# Substitutions in an antibody Fv designed against anti-sigma F factor antagonist

The starting design was an antibody Fv modelled on a largely helical surface of its target, anti-sigma F factor antagonist.

Target sequence: MQIDFEMTDEILIASLNGELDHHTGAVIREEIDKTIDAFHSRHLIFNFEKVSFMDSSGIGVIMGRYNKITQLGGKLLITGCNEYIDRILDMSGIYTIAVRMTTLEEAIEKMKTETSEEEVEGSDR

Starting design: VH: EVQLLESGGGLVQPGGSLRLSCAASGFTFSKHAMSWVRQAPGKGLELVSDISTSKSGSATYYSDSVKDRFTISRDDSKNTLYLQMNSLRAEDTAVYYCTVVKELHLGYWGQGTLVTVSS VL: DIQLTQSPSSLSASVGDRVTITCRASQSLSVDDVNFLHWYQQKPGKAPKLLIYRGSILQSGVPSRFSGSGSGTDFTLTISSLQPEDFATYYCQHTLEPPSTFGGGTKVEIK

The predicted pose of the binder on its target:
Amino acid sequence: MQIDFEMTDEILIASLNGELDHHTGAVIREEIDKTIDAFHSRHLIFNFEKVSFMDSSGIGVIMGRYNKITQLGGKLLITGCNEYIDRILDMSGIYTIAVRMTTLEEAIEKMKTETSEEEVEGSDR
Amino acid sequence: EVQLLESGGGLVQPGGSLRLSCAASGFTFSKHAMSWVRQAPGKGLELVSDISTSKSGSATYYSDSVKDRFTISRDDSKNTLYLQMNSLRAEDTAVYYCTVVKELHLGYWGQGTLVTVSS
Amino acid sequence: DIQLTQSPSSLSASVGDRVTITCRASQSLSVDDVNFLHWYQQKPGKAPKLLIYRGSILQSGVPSRFSGSGSGTDFTLTISSLQPEDFATYYCQHTLEPPSTFGGGTKVEIK
Repeated sequence: MQIDFEMTDEILIASLNGELDHHTGAVIREEIDKTIDAFHSRHLIFNFEKVSFMDSSGIGVIMGRYNKITQLGGKLLITGCNEYIDRILDMSGIYTIAVRMTTLEEAIEKMKTETSEEEVEGSDR
Repeated sequence: EVQLLESGGGLVQPGGSLRLSCAASGFTFSKHAMSWVRQAPGKGLELVSDISTSKSGSATYYSDSVKDRFTISRDDSKNTLYLQMNSLRAEDTAVYYCTVVKELHLGYWGQGTLVTVSS
Repeated sequence: DIQLTQSPSSLSASVGDRVTITCRASQSLSVDDVNFLHWYQQKPGKAPKLLIYRGSILQSGVPSRFSGSGSGTDFTLTISSLQPEDFATYYCQHTLEPPSTFGGGTKVEIK
């Protein structure tokens, strides 16, 4: 499992490559958390385009990052899932808390639009 | 307010068939995976079947006890979940509950409908 | 399949007592700090109702006398001061991986 990080406008993009299971889950969690903290990112996009397999460890990694991002006032998006992973996330109820997007480009665009609108509204405080 | 109303239960002979329905309201039905859970009289709870959203291809899961005899389906235009039960056996006698999957748990439950399979 | 064992299978207690119910899993239900274990209450003739989700989070509208704790394979539901309306059967459920299974239940009777 490899993780490629990209940061843009408070949005951390984590592109995962390989299998997300009990062997890889702890390392993936640690790397994402360190990167969120290091870059002070507020929002997170999981890019699953190159993820071939996922078990309940993957759901735990997602839910844990959702809790962290929510405490920072951010949002979590998930994109690029194959049919197998998409069904797992759907049946588990993850898509009731995380936003499902078809492509990474759509996810980035959605977050940039919403972030700009929130910053204008939030400045009224 | 979330409401789930099961119907279609009743008395049926072994080998018979029934179709259960669950009418849903108070939430966006099409955005939730759904489940059937049953409870035999005086017994515990058993997950019967799951179905994903249509966006995820309406994928299905069945417990081994009902596989190949029961078919779960959904009609998002009618906000309705179904369970087609064929080749019914005495051990299928139970109250059948409609449930909504939410955040890793079964967040909402209907009142249940009783299915009795008896000669 | 993951087996869930609840203890005790039944108990009798007085109003005001502290009641503890356990659920033990055949394998860990914890991934990171997420517990894939939930508690339901079922009153006679009624559908189950969610009490506690993900091990320790209280569902909205559930009285604060209910609490959940534990991790890994061992989870506990506690009622700090038993009330007459708490007369019910309590079930744990895991959602770690298919198939999702339930514990056998704990019937709580009021003396």

The prefixes H: and L: mark the binder's heavy and light chains, target residues have no prefix, and numbering is sequential along each chain. All structures were computed, and every effect on binding was judged from a model's assessment of the interface, not measured.

CDR-H2 lay against target residues D86, R87, D90, M91 and R100, with H:T53 and H:S56 supplying hydrogen bonds. In CDR-H3, H:E103 rested on I97, while H:L104 met I59 and M63 and formed a main-chain hydrogen bond with S92. The light chain covered the helix from S56 to M63, and L:D32 made a salt bridge with R29. This design was the first reference, and each variant was built on and compared with the reference then current.

1. L:L96N was predicted to be tolerated, ranking about level with the reference, which was kept. Leucine had packed against target S56, whereas the more polar asparagine only grazed it. The leucine contact therefore seemed to contribute little.

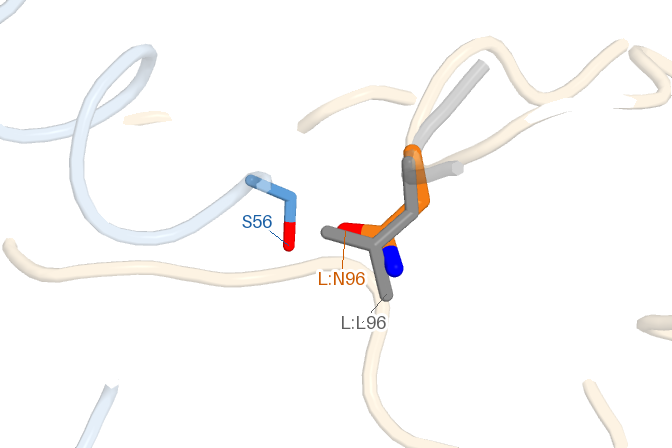
L:L96N is shown beside target S56, with the old side chain in gray, the new one in orange and the target in blue. These views use one predicted model apiece and draw its polar contacts as dashes; some don't hold up in repeat predictions, and the text doesn't count them.

2. H:T53S + H:V101K ranked lower and was dropped. Serine kept the hydrogen bonds to D90 and R100 but, lacking threonine's methyl group, no longer packed against D90. Lysine bonded to the M91 backbone, in a region that valine had only brushed. Elsewhere, L:D32 lost its packing with R29. Looser packing or the cost of confining a charge may have outweighed the new bond.

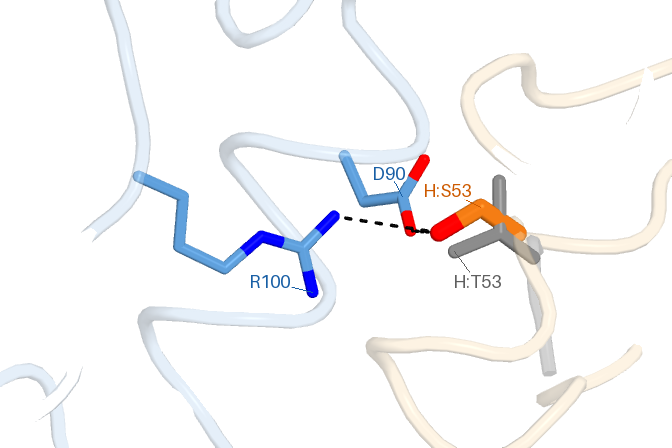
H:T53S is shown with target D90 and R100.

3. H:D50Q was favored by the calculation and became the reference. Aspartate had scarcely reached M91, but glutamine packed against it and hydrogen-bonded to its backbone. The gain belonged to this substitution alone, probably because glutamine is longer and its neutral amide can donate a hydrogen bond, which a carboxylate cannot.

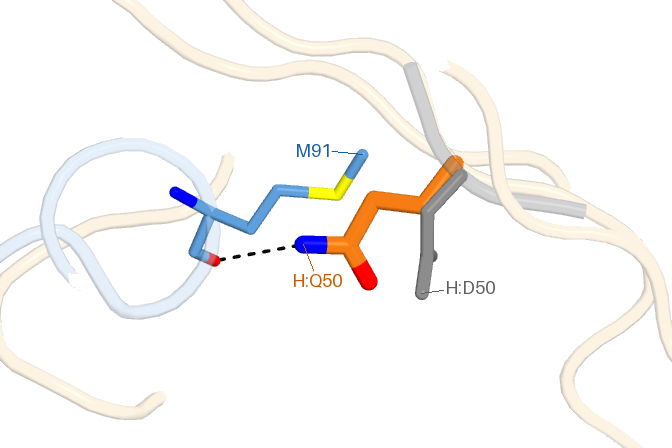
H:D50Q is shown beside target M91.

4. H:S56T + L:L96Y came out ahead in the prediction, and both substitutions were carried forward. H:S56 had hydrogen-bonded to D86, D90 and R100. Threonine kept only the bond to D90 but extended its packing to D86 and R87. Tyrosine preserved leucine's contact with target S56, gained a backbone hydrogen bond to it and also bonded to target H22. Elsewhere, H:A33 gained contact with M91, while H:T53 lost its bond to R100 and H:L104 its packing on S92. Neither substitution could be credited alone, but the bonds to R100 appeared dispensable.

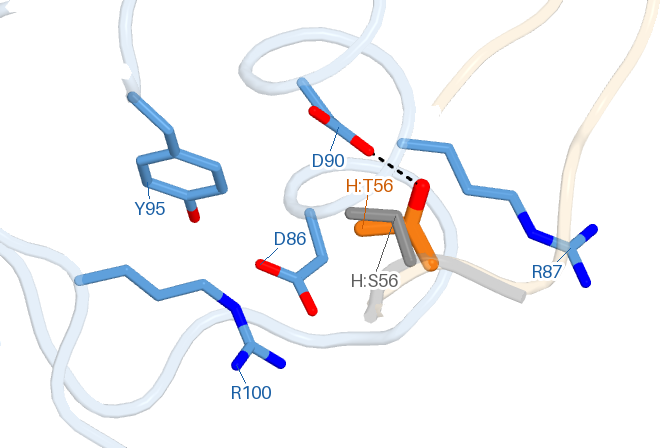
H:S56T is shown among target D86, R87, D90, Y95 and R100.

5. H:Q50W + H:E103Q was strongly disfavored by the calculation, and the reference stood. Tryptophan still lay against M91 but lacked glutamine's bond to the backbone. H:Q103 stayed on I97 and added a hydrogen bond to T96, while L:Y96 lost its bond to target H22. Given variant 3, the missing bond to M91 was a plausible cause, perhaps compounded by the bulk of the indole.

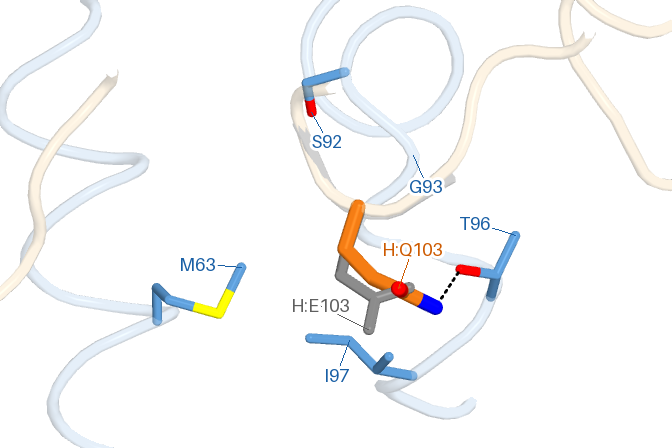
H:E103Q is shown with target M63, S92, G93, T96 and I97.

6. H:A59W + L:Y96H came out behind in the prediction and was set aside. Tryptophan retained alanine's contact with R87 and also reached E83. Histidine hydrogen-bonded to target S56 but gave up tyrosine's packing there and its bond to target H22. The smaller ring may have cost more than the tryptophan offered, although the tryptophan could itself have been unfavorable.

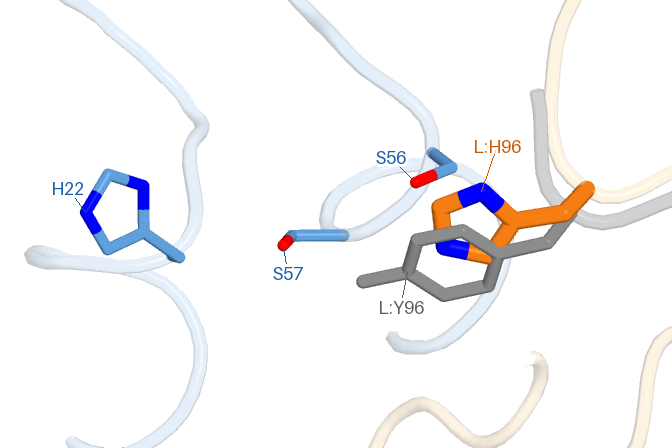
L:Y96H is shown near target H22, S56 and S57.

7. H:S52D + H:K102R ranked far lower and was rejected. The complex could not be modelled reliably, so the new contacts were unknown. In the reference, H:S52 sat against D90 and M91, while H:K102 only skimmed S92 and G93. An aspartate so near D90 would be expected to suffer charge repulsion.

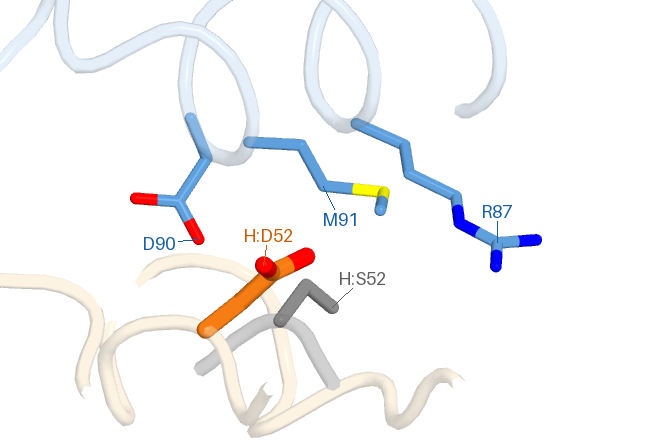
H:S52D is shown with target R87, D90 and M91.

8. H:L104M + L:D32T was predicted to be damaging, leaving the reference unchanged. Methionine reproduced leucine's contact with I59 and its main-chain bond to S92. Threonine still touched R29 but, being neutral, could not maintain the salt bridge. That lost charge pair was the more evident explanation, though it was not tested separately.

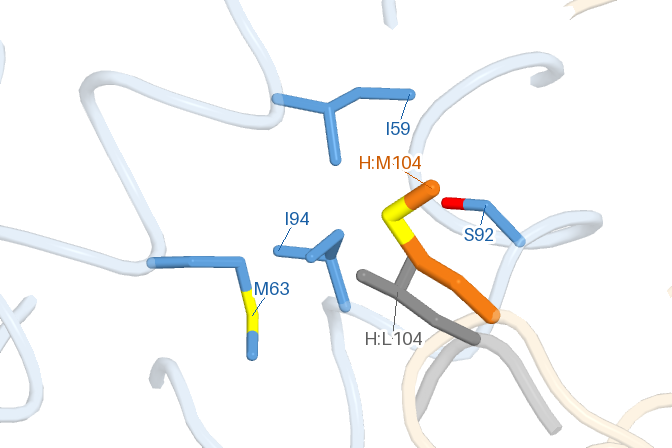
H:L104M is shown among target I59, M63, S92 and I94.

9. H:E103G + L:E97Q was predicted to be advantageous, and this variant became the reference. Where H:E103 had leaned on I97, glycine used its backbone to hydrogen-bond with T96 and the main chain of G93. Its neighbor H:L104 regained packing against M63 and S92. L:Q97, like the glutamate before it, hardly met target S56. The contacts suggested that glycine let CDR-H3 settle closer, although removing negative charge at either position may also have helped.

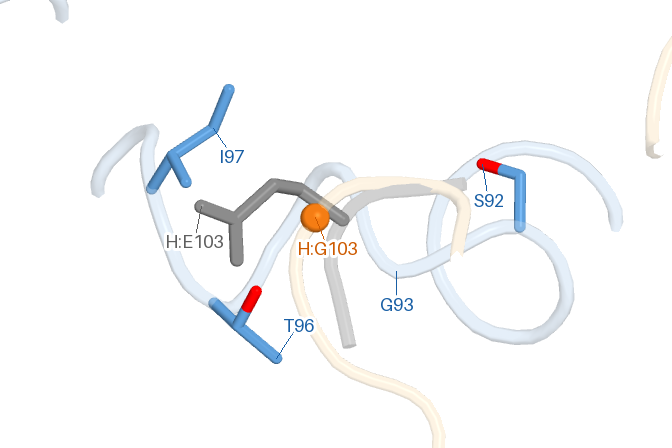
H:E103G is shown with target S92, G93, T96 and I97.

10. With H:T56G + H:A59D, the design ranked lower, and neither substitution was kept. Glycine made a backbone hydrogen bond to D90 but lost threonine's packing across D86, R87 and D90 and its bond to R87. Aspartate added a salt bridge with R87, and H:T53 and H:K55 picked up contacts with R100. These gains apparently did not make up for the close fit of threonine.

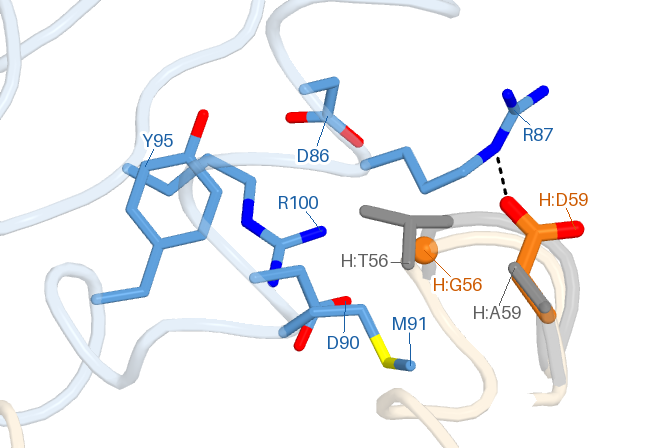
H:T56G and H:A59D are shown with target D86, R87, D90, M91, Y95 and R100.

11. H:A59P + H:L104Y came out far behind in the prediction and was discarded. No dependable placement on the target emerged. Leucine had fitted among I59, M63, S92 and I94, a space perhaps too tight for tyrosine. Proline, replacing the alanine against R87, could equally have distorted the CDR-H2 backbone.

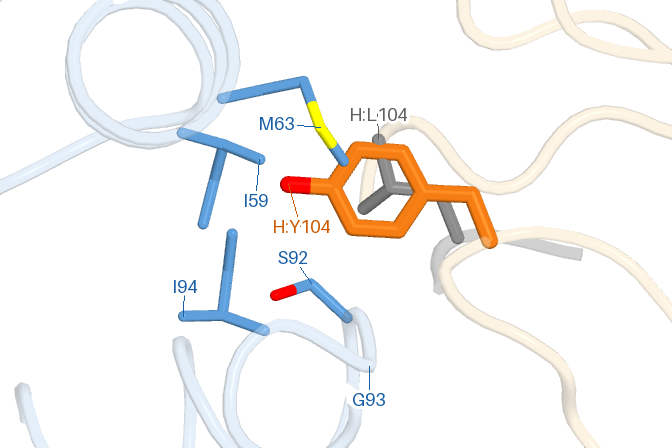
H:L104Y is shown with target I59, M63, S92, G93 and I94.

12. H:S52G + H:G103R was predicted to be severely damaging, so the reference was retained. Glycine at H:52 lost most of serine's contact with D90 and M91. Arginine reached I97 and formed a salt bridge with D124, but the backbone bonds to G93 and T96 disappeared. H:L104 also drew away from M63 and I94, and H:T56 from R87. A charge pair near the target's possibly mobile C-terminus seemed a poor exchange for that close approach.

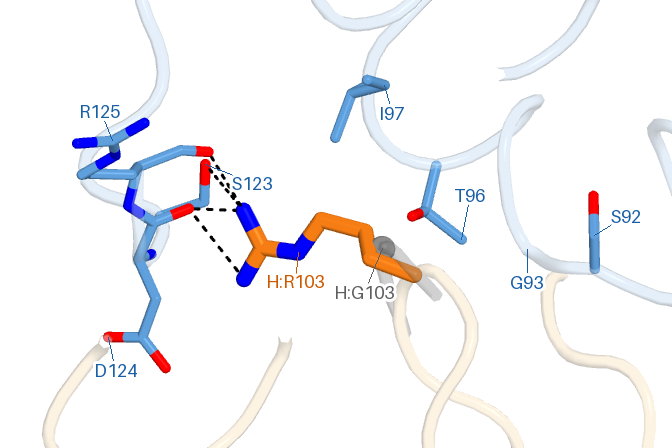
H:G103R is shown with target S92, G93, T96, I97 and S123 to R125.

13. H:A33K ranked far lower and was not adopted. Alanine had made only glancing contact with D90 and M91, and with lysine the binding arrangement became uncertain. Although D90 offered a potential charge partner, there was probably too little room for a long, charged side chain. Light contact did not mean that a position was free to change.

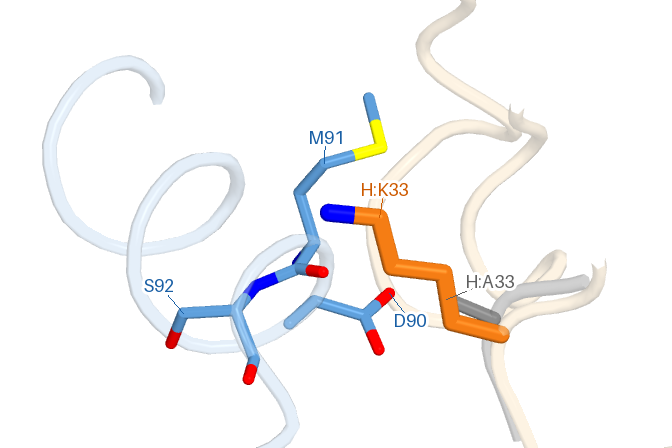
H:A33K is laid onto the reference pose beside target D90, M91 and S92.

14. L:V34R + L:F36Y was heavily disfavored by the calculation and was dropped. The model was too uncertain for new contacts to be assigned. Valine had covered G60 and M63, and phenylalanine had rested on I59. This nonpolar helix face was presumably ill suited to an added charge, an added hydroxyl or both.

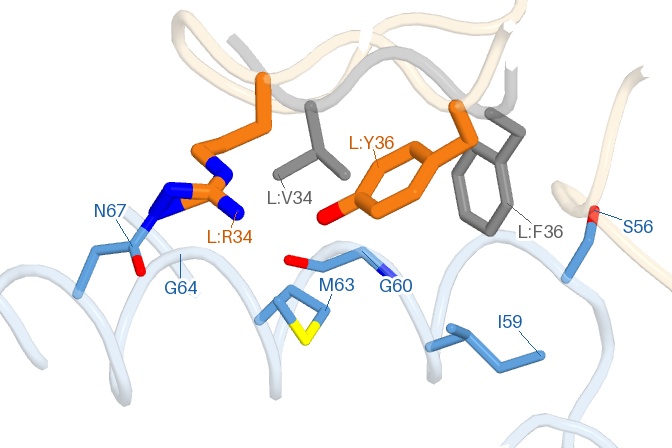
L:V34R and L:F36Y are shown with target S56, I59, G60, M63, G64 and N67.

15. H:S52L + H:T53V fell far behind in the prediction, and the reference stayed. No trustworthy complex was obtained. Valine resembles threonine in shape but lacks the hydroxyl needed for a side-chain bond to D90. Leucine may also have crowded the place where serine had met D90 and M91.

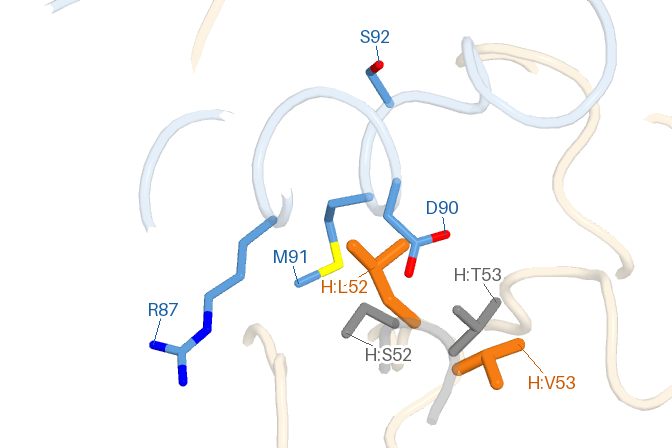
H:S52L and H:T53V are laid onto the reference pose with target R87, D90, M91 and S92.

16. H:S52E + H:K55R ranked much lower and was rejected. The Fv could not be positioned with confidence. H:K55 had lain at the fringe of D86 and R100, and arginine preserved its charge. The likelier cause was therefore glutamate, which would bring both bulk and negative charge next to D90.

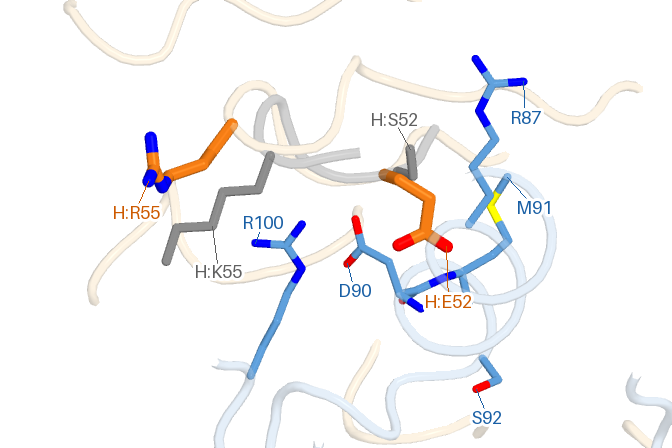
H:S52E and H:K55R are laid onto the reference pose with target R87, D90, M91, S92 and R100.

The best design overall was variant 9, which carried H:D50Q + H:S56T + H:E103G + L:L96Y + L:E97Q. It ranked far higher than the starting design, and its interface was predicted with confidence.

Final design: VH: EVQLLESGGGLVQPGGSLRLSCAASGFTFSKHAMSWVRQAPGKGLELVSQISTSKTGSATYYSDSVKDRFTISRDDSKNTLYLQMNSLRAEDTAVYYCTVVKGLHLGYWGQGTLVTVSS VL: DIQLTQSPSSLSASVGDRVTITCRASQSLSVDDVNFLHWYQQKPGKAPKLLIYRGSILQSGVPSRFSGSGSGTDFTLTISSLQPEDFATYYCQHTYQPPSTFGGGTKVEIK

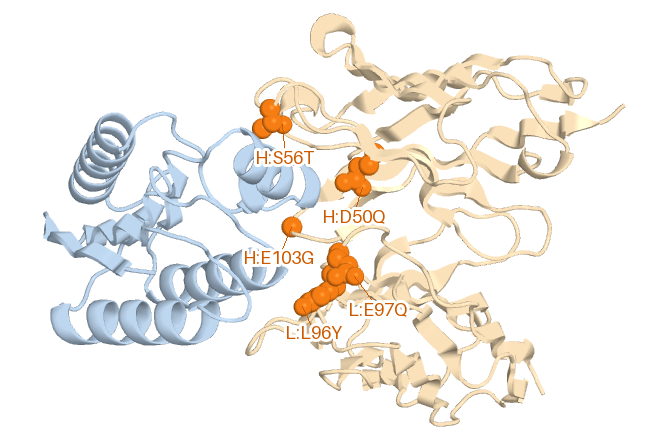
The final complex is shown with the target in pale blue, the binder in pale orange and the side chains that differ from the start as orange spheres.

Against this target, the predictions favored a close fit around D90 and M91 made by neutral polar residues: glutamine at H:50 to reach the M91 backbone, serine at H:52, and threonines at H:53 and H:56 to combine packing with bonds to D90. In CDR-H3 they favored glycine at H:103, bonded to G93 and T96, beside a leucine at H:104 set among I59, M63 and I94. The preferred light chain kept nonpolar L:V34 and L:F36 on the helix, acidic L:D32 opposite R29, and L:Y96 against target S56, although the tyrosine's bond to target H22 was absent from the final model.

The predictions argued against lysine at H:33 and, on the evidence of paired substitutions only, against replacing H:S52, putting large aromatic rings at H:50 or H:104, or adding polarity opposite I59 and M63. New salt bridges did not lift variants that had also given up close packing and backbone hydrogen bonds.